# Side-chain swaps in a nanobody against a winged helix-turn-helix protein

An arginine stands out from the leucines, isoleucine and valine on one helical face of the target, a winged helix-turn-helix domain-containing protein from *Photobacterium angustum*. The sequence used may be just one domain of the protein. The binder is a 125-residue nanobody. All structures here are modeled, and every effect on binding is a prediction drawn from them rather than a measurement.

Target sequence: MLNNYRIKNVTFCSNRAVLSNGEQQQELNFTEAKLLEILLSKVNETVLKETLKEFAWQHTVVTDSSLTKSIAKLRKALVFFFRG

Starting nanobody: QVQLVESGGGSVQAGGSLRLSCAASGSTSSIRQYGWFRQAPGKEREGVAALTTSSGSTYYANSVKGRFTVSLDNAKNTVYLQMNSLKPEDTALYYCAANREEFPFNLEEYFYDYWGQGTQVTVSA

In silico complex, binder last:
């Protein structure tokens, strides 16, 4: 897994859980950061639901609703940086 | 509001071709990405192909690269999936999806807000 990922002009540092565009930064919580990390490492692949759950919540059993809620929070963070 | 309606599904022999269509209606000027997804019996839904409207860039799952082509007719607000060299493992219910935000996760269903009802594709050996 890479420690730094680039999405256009936005950088994600996975070990610091920080999104940055060079002017602004946002810290993600642990789950959001793990979700983003695995998604960025597999951009041209579908990451299966169970893989997302296992990676982001480690060994905790989680519901589909918890996954959906965490993805929604991640989407809001990403929109902030890509909308400008 | 965006509505999506798929068509073009059917039965075909292995090695054959089909073209799926997805007609978008409503606030279509706000759509930033389109995706095709599929769900085979007993499996999770997976991304197949995607297209961003800003650049026209296309994206494909490794399992369909070189066989499937996604395209967009902006004048008709219709996205197509040309499926060539079909295999039995391509048998699935195919969904059209759209989103108003452009995300780099084009093949992830959780990043798409608008969905069609699906059209069945069956590929016999």
């Amino acid at each position: 897994m890479l420690n730094n990922y680039r999405i256009k002009n936005v950088t994600f540092c996975s070990n610091r859980a920080v999104l940055s565009n060079g002017e602004q930064q946002q810290e993600l919580n642990f789950t959001e950061a793990k979700l983003l990390e695995i998604l960025l490492s597999k951009v041209n692949e579908t990451v299966l639901k169970e893989t997302l759950k296992e990676f982001a919540w480690q060994h905790t059993v989680v519901t589909d609703s918890s996954l959906t809620k965490s993805i929604a929070k991640l989407r809001k963070a990403l929109v902030f940086f890509f909308r400008g | 509001q965006v509505q999506l309606v798929e068509s073009g599904g059917g039965s075909v022999q292995a090695g054959g071709s089909l073209r799926l269509s997805c007609a978008a209606s409503g606030s279509t000027s706000s759509i930033r990405q389109y995706g095709w997804f599929r769900q085979a019996p007993g499996k999770e839904r997976e991304g197949v192909a995607a297209l961003t409207t800003s650049s026209g860039s296309t994206y494909y799952a490794n399992s369909v690269k070189g066989r499937f082509t996604v395209s967009l007719d902006n004048a008709k607000n219709t996205v197509y999936l040309q499926m060539n060299s079909l295999k039995p493992e391509d048998t699935a219910l195919y969904y059209c999806a759209a989103n108003r935000e452009e995300f780099p996760f084009n093949l992830e269903e959780y990043f798409y807000d608008y969905w069609g009802q699906g059209t069945q594709v069956t590929v016999s050996a």

Numbering is sequential along each chain and follows no antibody scheme. Residues 99 to 113 belong to the binder's CDR3 loop, which makes most of the starting contacts, including a salt bridge from Asp113 to that arginine, target Arg75. Binder framework residues Glu44, Glu46 and Gly47 meet the target around Thr46, Leu48 and Lys49. Each step makes one swap in the best design so far, called the parent sequence, and is compared with it.

## Step 1: p.Tyr110Phe

Binder Tyr110 rests against target Leu52, Leu67 and Ile71, and its backbone hydrogen-bonds to Arg75. The p.Tyr110Phe swap is predicted to make the nanobody bind better, and it is carried forward. Phenylalanine keeps these contacts and adds target Lys49. Such hydrophobic surroundings probably suit a ring with no hydroxyl to bury.

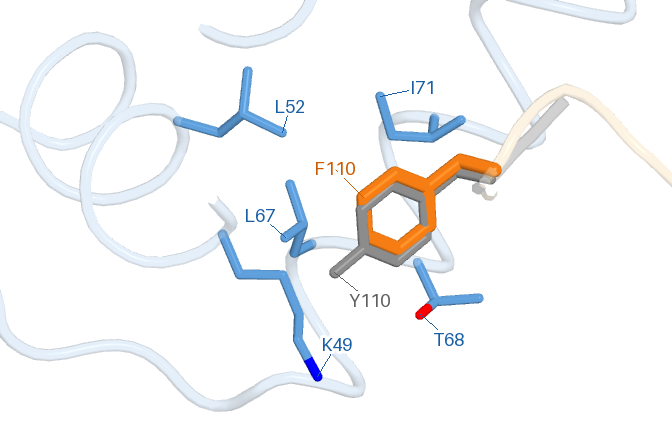
The p.Tyr110Phe site, with the old side chain in gray, the new one in orange, and target Lys49, Leu52, Leu67, Thr68 and Ile71 in blue. Throughout, dashed lines are the polar contacts of just the one model drawn; only those that persist from model to model count as bonds in the text.

## Step 2: p.Glu108Tyr

Binder Glu108 touches target Leu39, Thr46 and Val47 and hydrogen-bonds to the Val47 backbone. The p.Glu108Tyr variant is expected to associate about as readily as the parent sequence, which stays. Tyrosine adds a bond to the target Glu45 backbone but leaves Thr46, as do the backbone bonds from binder Gly47 and Leu107. Gain and loss may cancel.

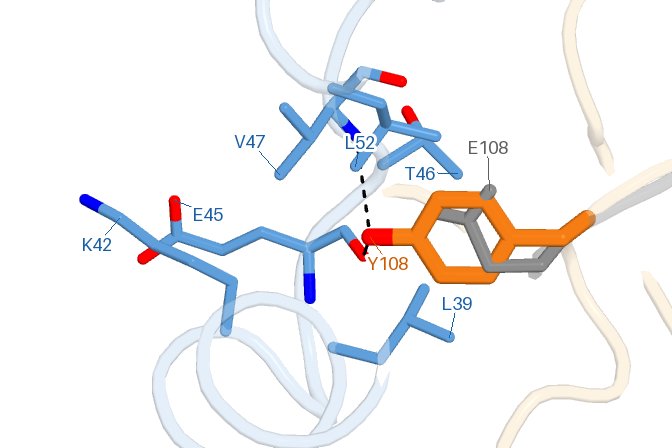
The p.Glu108Tyr swap beside target Leu39, Glu45, Thr46 and Val47.

## Step 3: p.Glu108Gln

The same glutamate, lying along the target's Thr46 and Val47, becomes its amide. In this model, p.Glu108Gln appears to leave the nanobody better at binding, and it joins the parent sequence. Glutamine retains the old contacts and also bonds to the target Glu45 backbone, while binder Glu102 gains a backbone bond to target Lys8. The amide likely helps by donating hydrogen bonds, which a carboxylate cannot do, without changing the side chain's length.

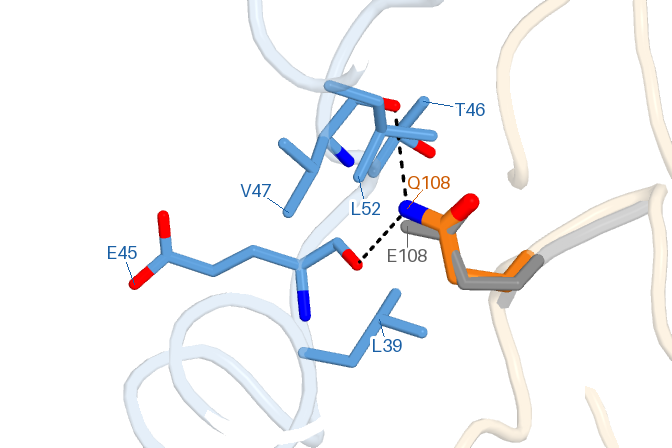
The p.Glu108Gln swap with target Leu39, Glu45, Thr46 and Val47.

## Step 4: p.Asn99Leu

Binder Asn99 hydrogen-bonds to target Arg75. Modeling suggests that p.Asn99Leu makes the nanobody bind worse, so it is dropped. Leucine only grazes the arginine, whose backbone partner shifts from binder Phe110 to Phe111. A bulky nonpolar group may disturb the loop around this charge.

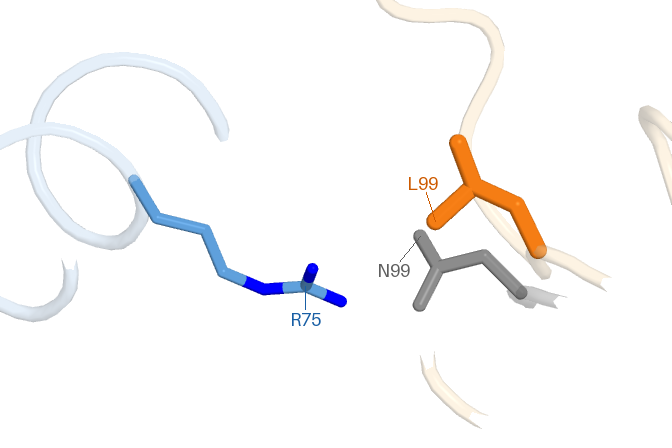
The p.Asn99Leu swap next to target Arg75.

## Step 5: p.Phe111Tyr

Binder Phe111 sits among target Leu39, Ile71 and Arg75. The p.Phe111Tyr variant is predicted to associate far less readily than the parent sequence and is discarded. Tyrosine keeps Arg75 but trades Leu39 and Ile71 for target Leu78. The hydroxyl seems to find neither room nor a partner in the original hydrophobic position.

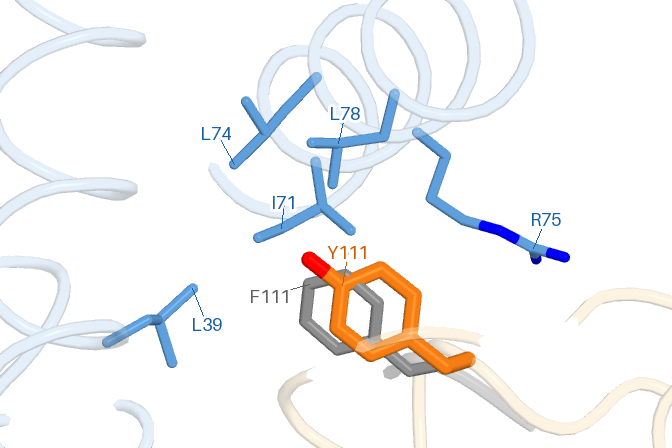
The p.Phe111Tyr swap among target Leu39, Ile71, Arg75 and Leu78.

## Step 6: p.Phe111Trp

The ring that spans target Leu39, Ile71 and Arg75 is next enlarged. In this model, p.Phe111Trp leaves the nanobody much worse at binding, and phenylalanine stays. Tryptophan lies against target Leu74, Arg75 and Leu78, and binder Phe110 loses target Leu67. Both larger rings abandon Leu39 and Ile71, which suggests a tight limit on size.

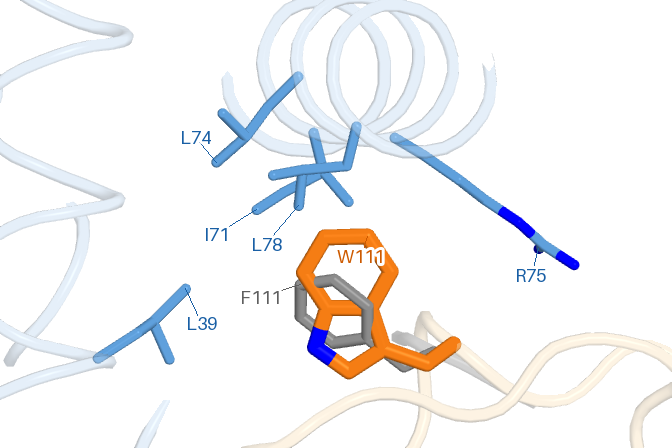
The p.Phe111Trp swap among target Leu39, Ile71, Leu74, Arg75 and Leu78.

## Step 7: p.Gln108Lys

Binder Gln108 contacts target Leu39, Thr46 and Val47 and bonds to the backbone of Glu45 and Val47. The p.Gln108Lys swap is expected to weaken binding greatly and is rejected. Lysine bonds instead to the backbone of target Lys42, Val43 and Glu45, giving up the Val47 bond and the Thr46 contact. Binder Gly47 also loses its bond to Thr46. The longer, charged side chain may pull the binder out of register with this loop.

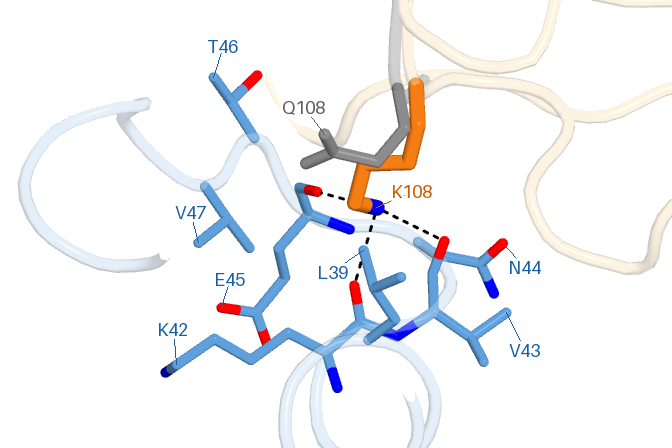
The p.Gln108Lys swap along target Leu39 and Lys42 to Val47.

## Step 8: p.Phe110Lys

Binder Phe110 nestles against target Lys49, Leu52, Leu67 and Ile71. The p.Phe110Lys variant is computed to associate far less readily than the parent sequence, which is retained. The model cannot place this variant reliably, so its contacts are unknown. Burying a positive charge among hydrophobic residues, near target Lys49, is plausibly costly.

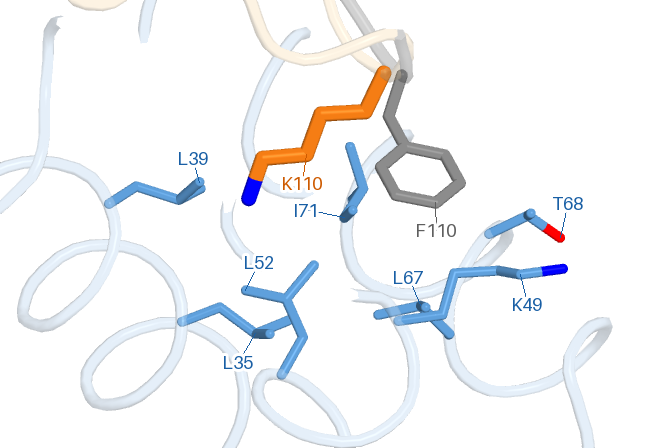
The p.Phe110Lys variant laid onto the parent's pose, with target Lys49, Leu52, Leu67 and Ile71.

## Step 9: p.Phe110His

Histidine now replaces the phenyl ring in the pocket formed by target Lys49, Leu52, Leu67 and Ile71. In this model, p.Phe110His appears to leave the nanobody far worse at binding, and it is set aside. Only Ile71 remains in contact, and the backbone bond to target Arg75 disappears. Aromaticity alone seems insufficient when the ring is smaller and polar.

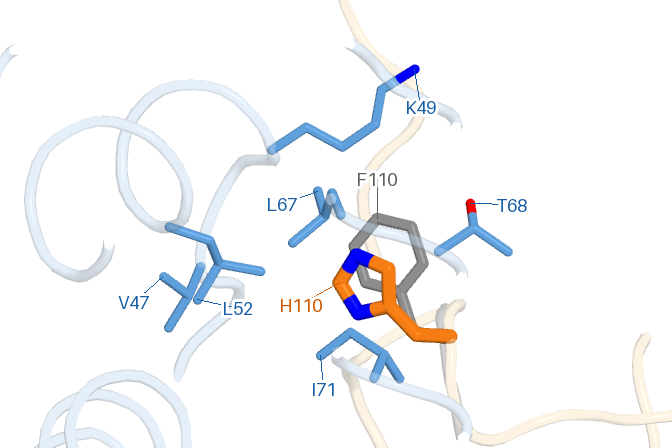
The p.Phe110His swap facing target Lys49, Leu52, Leu67 and Ile71.

## Step 10: p.Leu107Pro

Binder Leu107 leans on target Glu45, and its backbone hydrogen-bonds to Thr46. The p.Leu107Pro swap is predicted to make the nanobody bind worse and is not kept. Proline holds no lasting contact, although binder Asn106 takes up target Glu45. Its rigid ring and missing backbone NH probably prevent the pairing with Thr46.

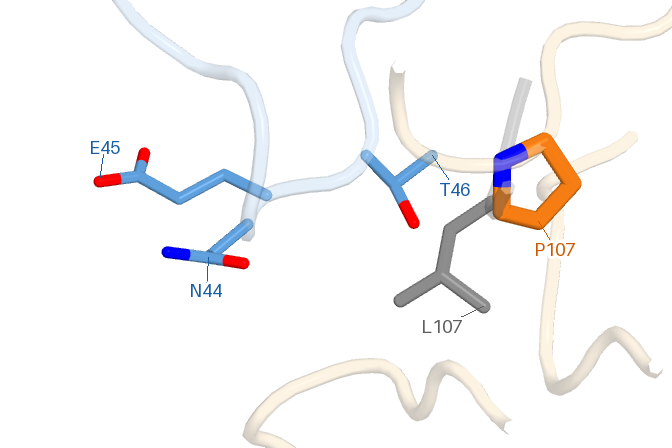
The p.Leu107Pro swap beside target Asn44, Glu45 and Thr46.

## Step 11: p.Phe103Gln

Binder Phe103 covers target Arg75, Leu78, Val79 and Phe82 along a helix. The p.Phe103Gln variant is expected to associate less readily than the parent sequence, so it is dropped. Glutamine merely brushes Leu78 and Val79. A flexible polar chain likely makes a poor cover for this largely nonpolar surface.

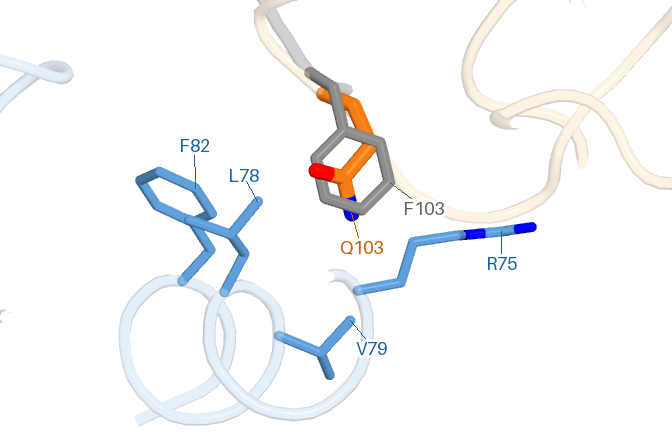
The p.Phe103Gln swap against target Arg75, Leu78, Val79 and Phe82.

## Step 12: p.Gln108Asp

Aspartate replaces the glutamine that bonds to the backbone of target Glu45 and Val47. In this model, p.Gln108Asp leaves the nanobody much worse at binding, and glutamine stays. No dependable binding geometry emerges. Aspartate restores the charge that glutamate had and is also shorter, so it may both lack a donor and fail to reach the target backbone.

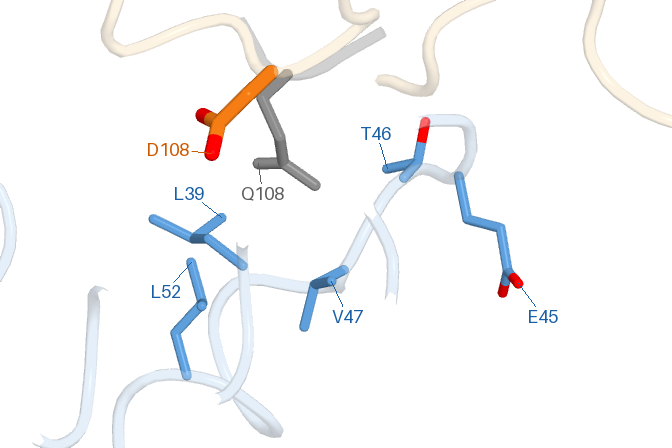
The p.Gln108Asp variant laid onto the parent's pose, with target Leu39, Glu45, Thr46 and Val47.

## Step 13: p.Phe110Ile

The binder ring touching target Lys49, Leu52, Leu67 and Ile71 gives way to a branched aliphatic chain. The p.Phe110Ile swap is predicted to make the nanobody bind worse and is rejected. Isoleucine keeps Lys49, Ile71 and the backbone bond to Arg75 but misses both leucines. The penalty is milder than for lysine or histidine, consistent with suitable chemistry but too little reach.

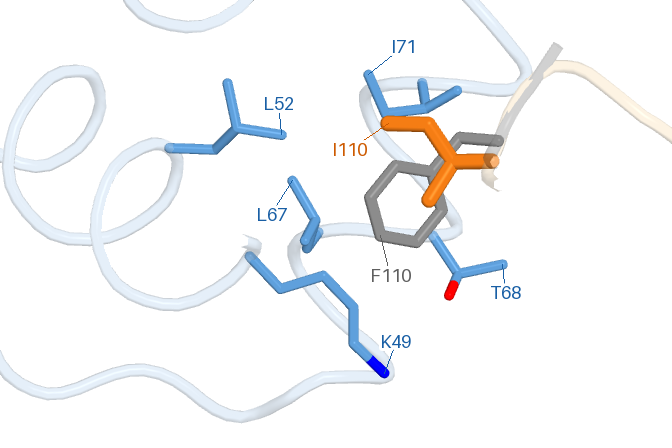
The p.Phe110Ile swap with target Lys49, Leu52, Leu67 and Ile71.

## Step 14: p.Phe110Asn

Asparagine takes the place of Phe110 against the same target pocket around Leu52, Leu67 and Ile71. The p.Phe110Asn variant is computed to associate far less readily than the parent sequence and is discarded. Like histidine, it touches only Ile71 and loses the backbone bond to Arg75. A short amide presumably leaves the hydrophobic space unfilled.

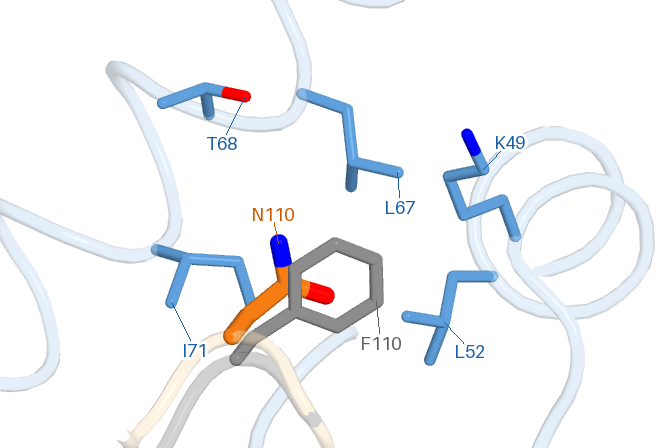
The p.Phe110Asn swap near target Lys49, Leu52, Leu67 and Ile71.

## Step 15: p.Phe111Ile

Binder Phe111, in contact with target Leu39, Ile71 and Arg75, becomes isoleucine. In this model, p.Phe111Ile appears to leave the nanobody worse at binding, and the parent sequence stands. The side-chain packing vanishes, leaving a backbone bond to Arg75. New contacts elsewhere, including a salt bridge from binder Glu109 to target Lys49, do not make up the loss. Underfilling this position seems less costly than overfilling it.

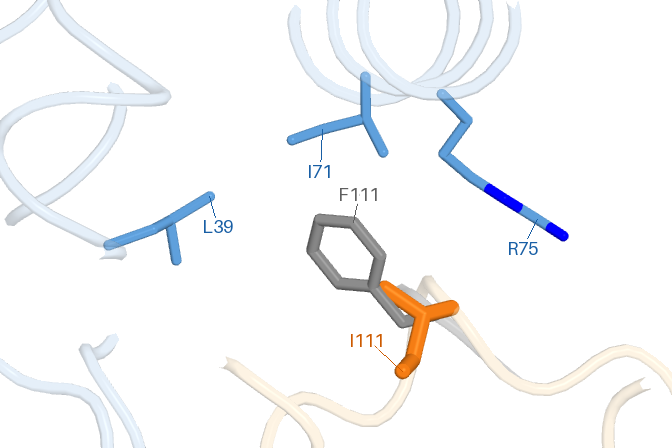
The p.Phe111Ile swap with target Leu39, Ile71 and Arg75.

## Step 16: p.Asn99Ser

Serine replaces binder Asn99, the hydrogen-bond partner of target Arg75. With p.Asn99Ser the nanobody is predicted to bind much as before, so asparagine remains. Serine makes no persistent contact with the target. The bond therefore looks dispensable, and leucine's penalty more likely came from its bulk or hydrophobicity.

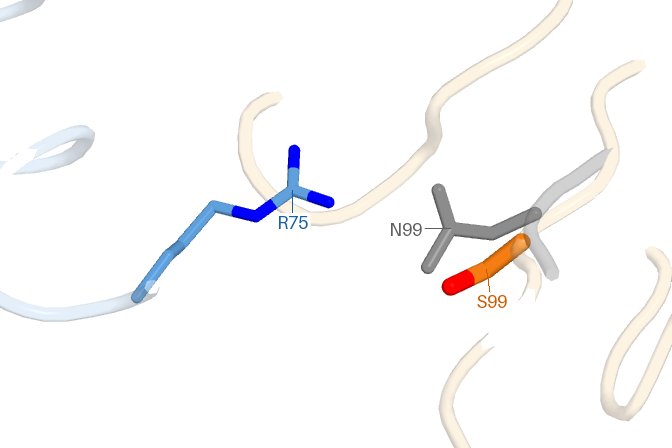
The p.Asn99Ser swap next to target Arg75.

## Step 17: p.Tyr59Ile

Binder Tyr59, in CDR2, makes only glancing contact with target Asn44. The p.Tyr59Ile variant is expected to associate far less readily than the parent sequence and is dropped. Isoleucine skims target Val43 and Asn44, which does not explain so large a loss. Farther away, binder Asn99 releases target Arg75, and binder Glu101 moves its salt bridge from Arg83 to Arg75. Tyrosine may help support the shape of CDR3.

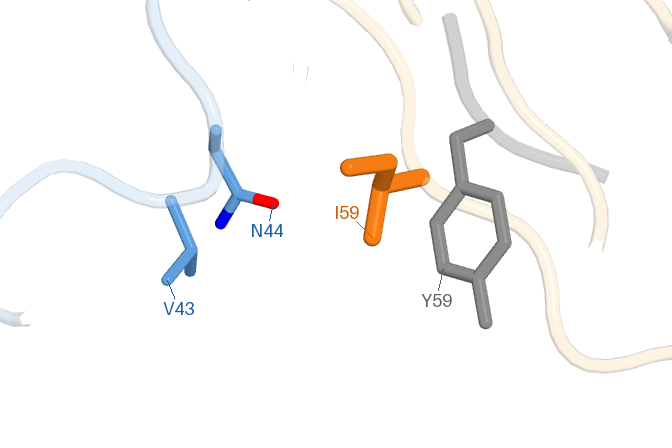
The p.Tyr59Ile swap near target Val43 and Asn44.

## Step 18: p.Phe110Ser

Binder Phe110, with its contacts to target Lys49, Leu52, Leu67 and Ile71, is cut down to serine. In this model, p.Phe110Ser leaves the nanobody far worse at binding, and it is not adopted. The variant's position on the target is uncertain. So small and polar a residue would probably leave the pocket empty.

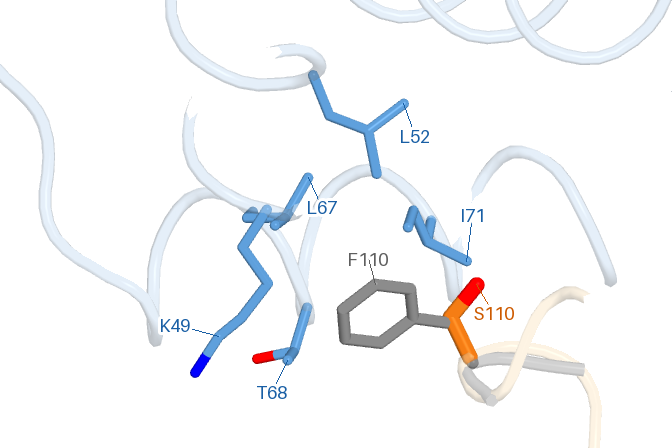
The p.Phe110Ser variant laid onto the parent's pose, with target Lys49, Leu52, Leu67 and Ile71.

## Step 19: p.Leu107Tyr

Binder Leu107 contacts target Glu45 and bonds through its backbone to Thr46. The p.Leu107Tyr swap is predicted to make the nanobody bind better, and it is carried forward. Tyrosine preserves the backbone bond and spreads across target Asn44, Glu45 and Thr46. A broad ring with a polar tip likely covers this polar loop more fully than leucine does.

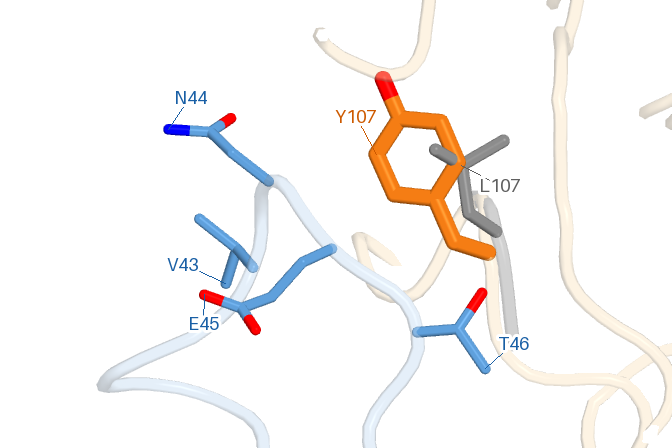
The p.Leu107Tyr swap over target Val43, Asn44, Glu45 and Thr46.

## The design carrying p.Leu107Tyr + p.Gln108 and p.Phe110 side chains

The best design overall is p.Leu107Tyr + p.Glu108Gln + p.Tyr110Phe. It is predicted to bind far better than the starting nanobody, and its interface is modeled with confidence.

Final nanobody: QVQLVESGGGSVQAGGSLRLSCAASGSTSSIRQYGWFRQAPGKEREGVAALTTSSGSTYYANSVKGRFTVSLDNAKNTVYLQMNSLKPEDTALYYCAANREEFPFNYQEFFYDYWGQGTQVTVSA

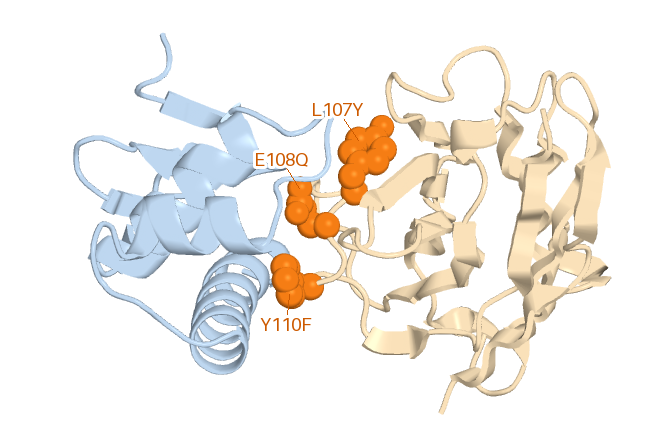
The whole final complex, with the target in pale blue, the binder in pale orange and the side chains that differ from the start as orange spheres.

## What the predictions favor

On the target's helices, the predictions favor phenylalanine at binder positions 110, 111 and 103. Position 110 needs a full-sized, nonpolar ring to reach target Leu52, Leu67 and Ile71. Tyrosine and isoleucine do less well there, and small polar or charged residues do far worse. Position 111 needs a close fit to target Leu39 and Ile71, with larger rings especially disfavored. Position 103 prefers its ring to glutamine over target Leu78, Val79 and Phe82. Binder Phe105 on target Leu36, Leu39 and Leu40, and the Asp113 salt bridge to Arg75, are present in both the starting and final models but are untested.

Along the target loop from Asn44 to Val47, the predictions favor backbone hydrogen bonds, with glutamine at binder position 108 and tyrosine at 107. They disfavor lysine or aspartate at 108 and proline at 107. Beside target Arg75, binder position 99 accepts a small polar residue better than leucine. Binder Tyr59 is best retained despite its slight contact, since isoleucine there carries a large predicted cost.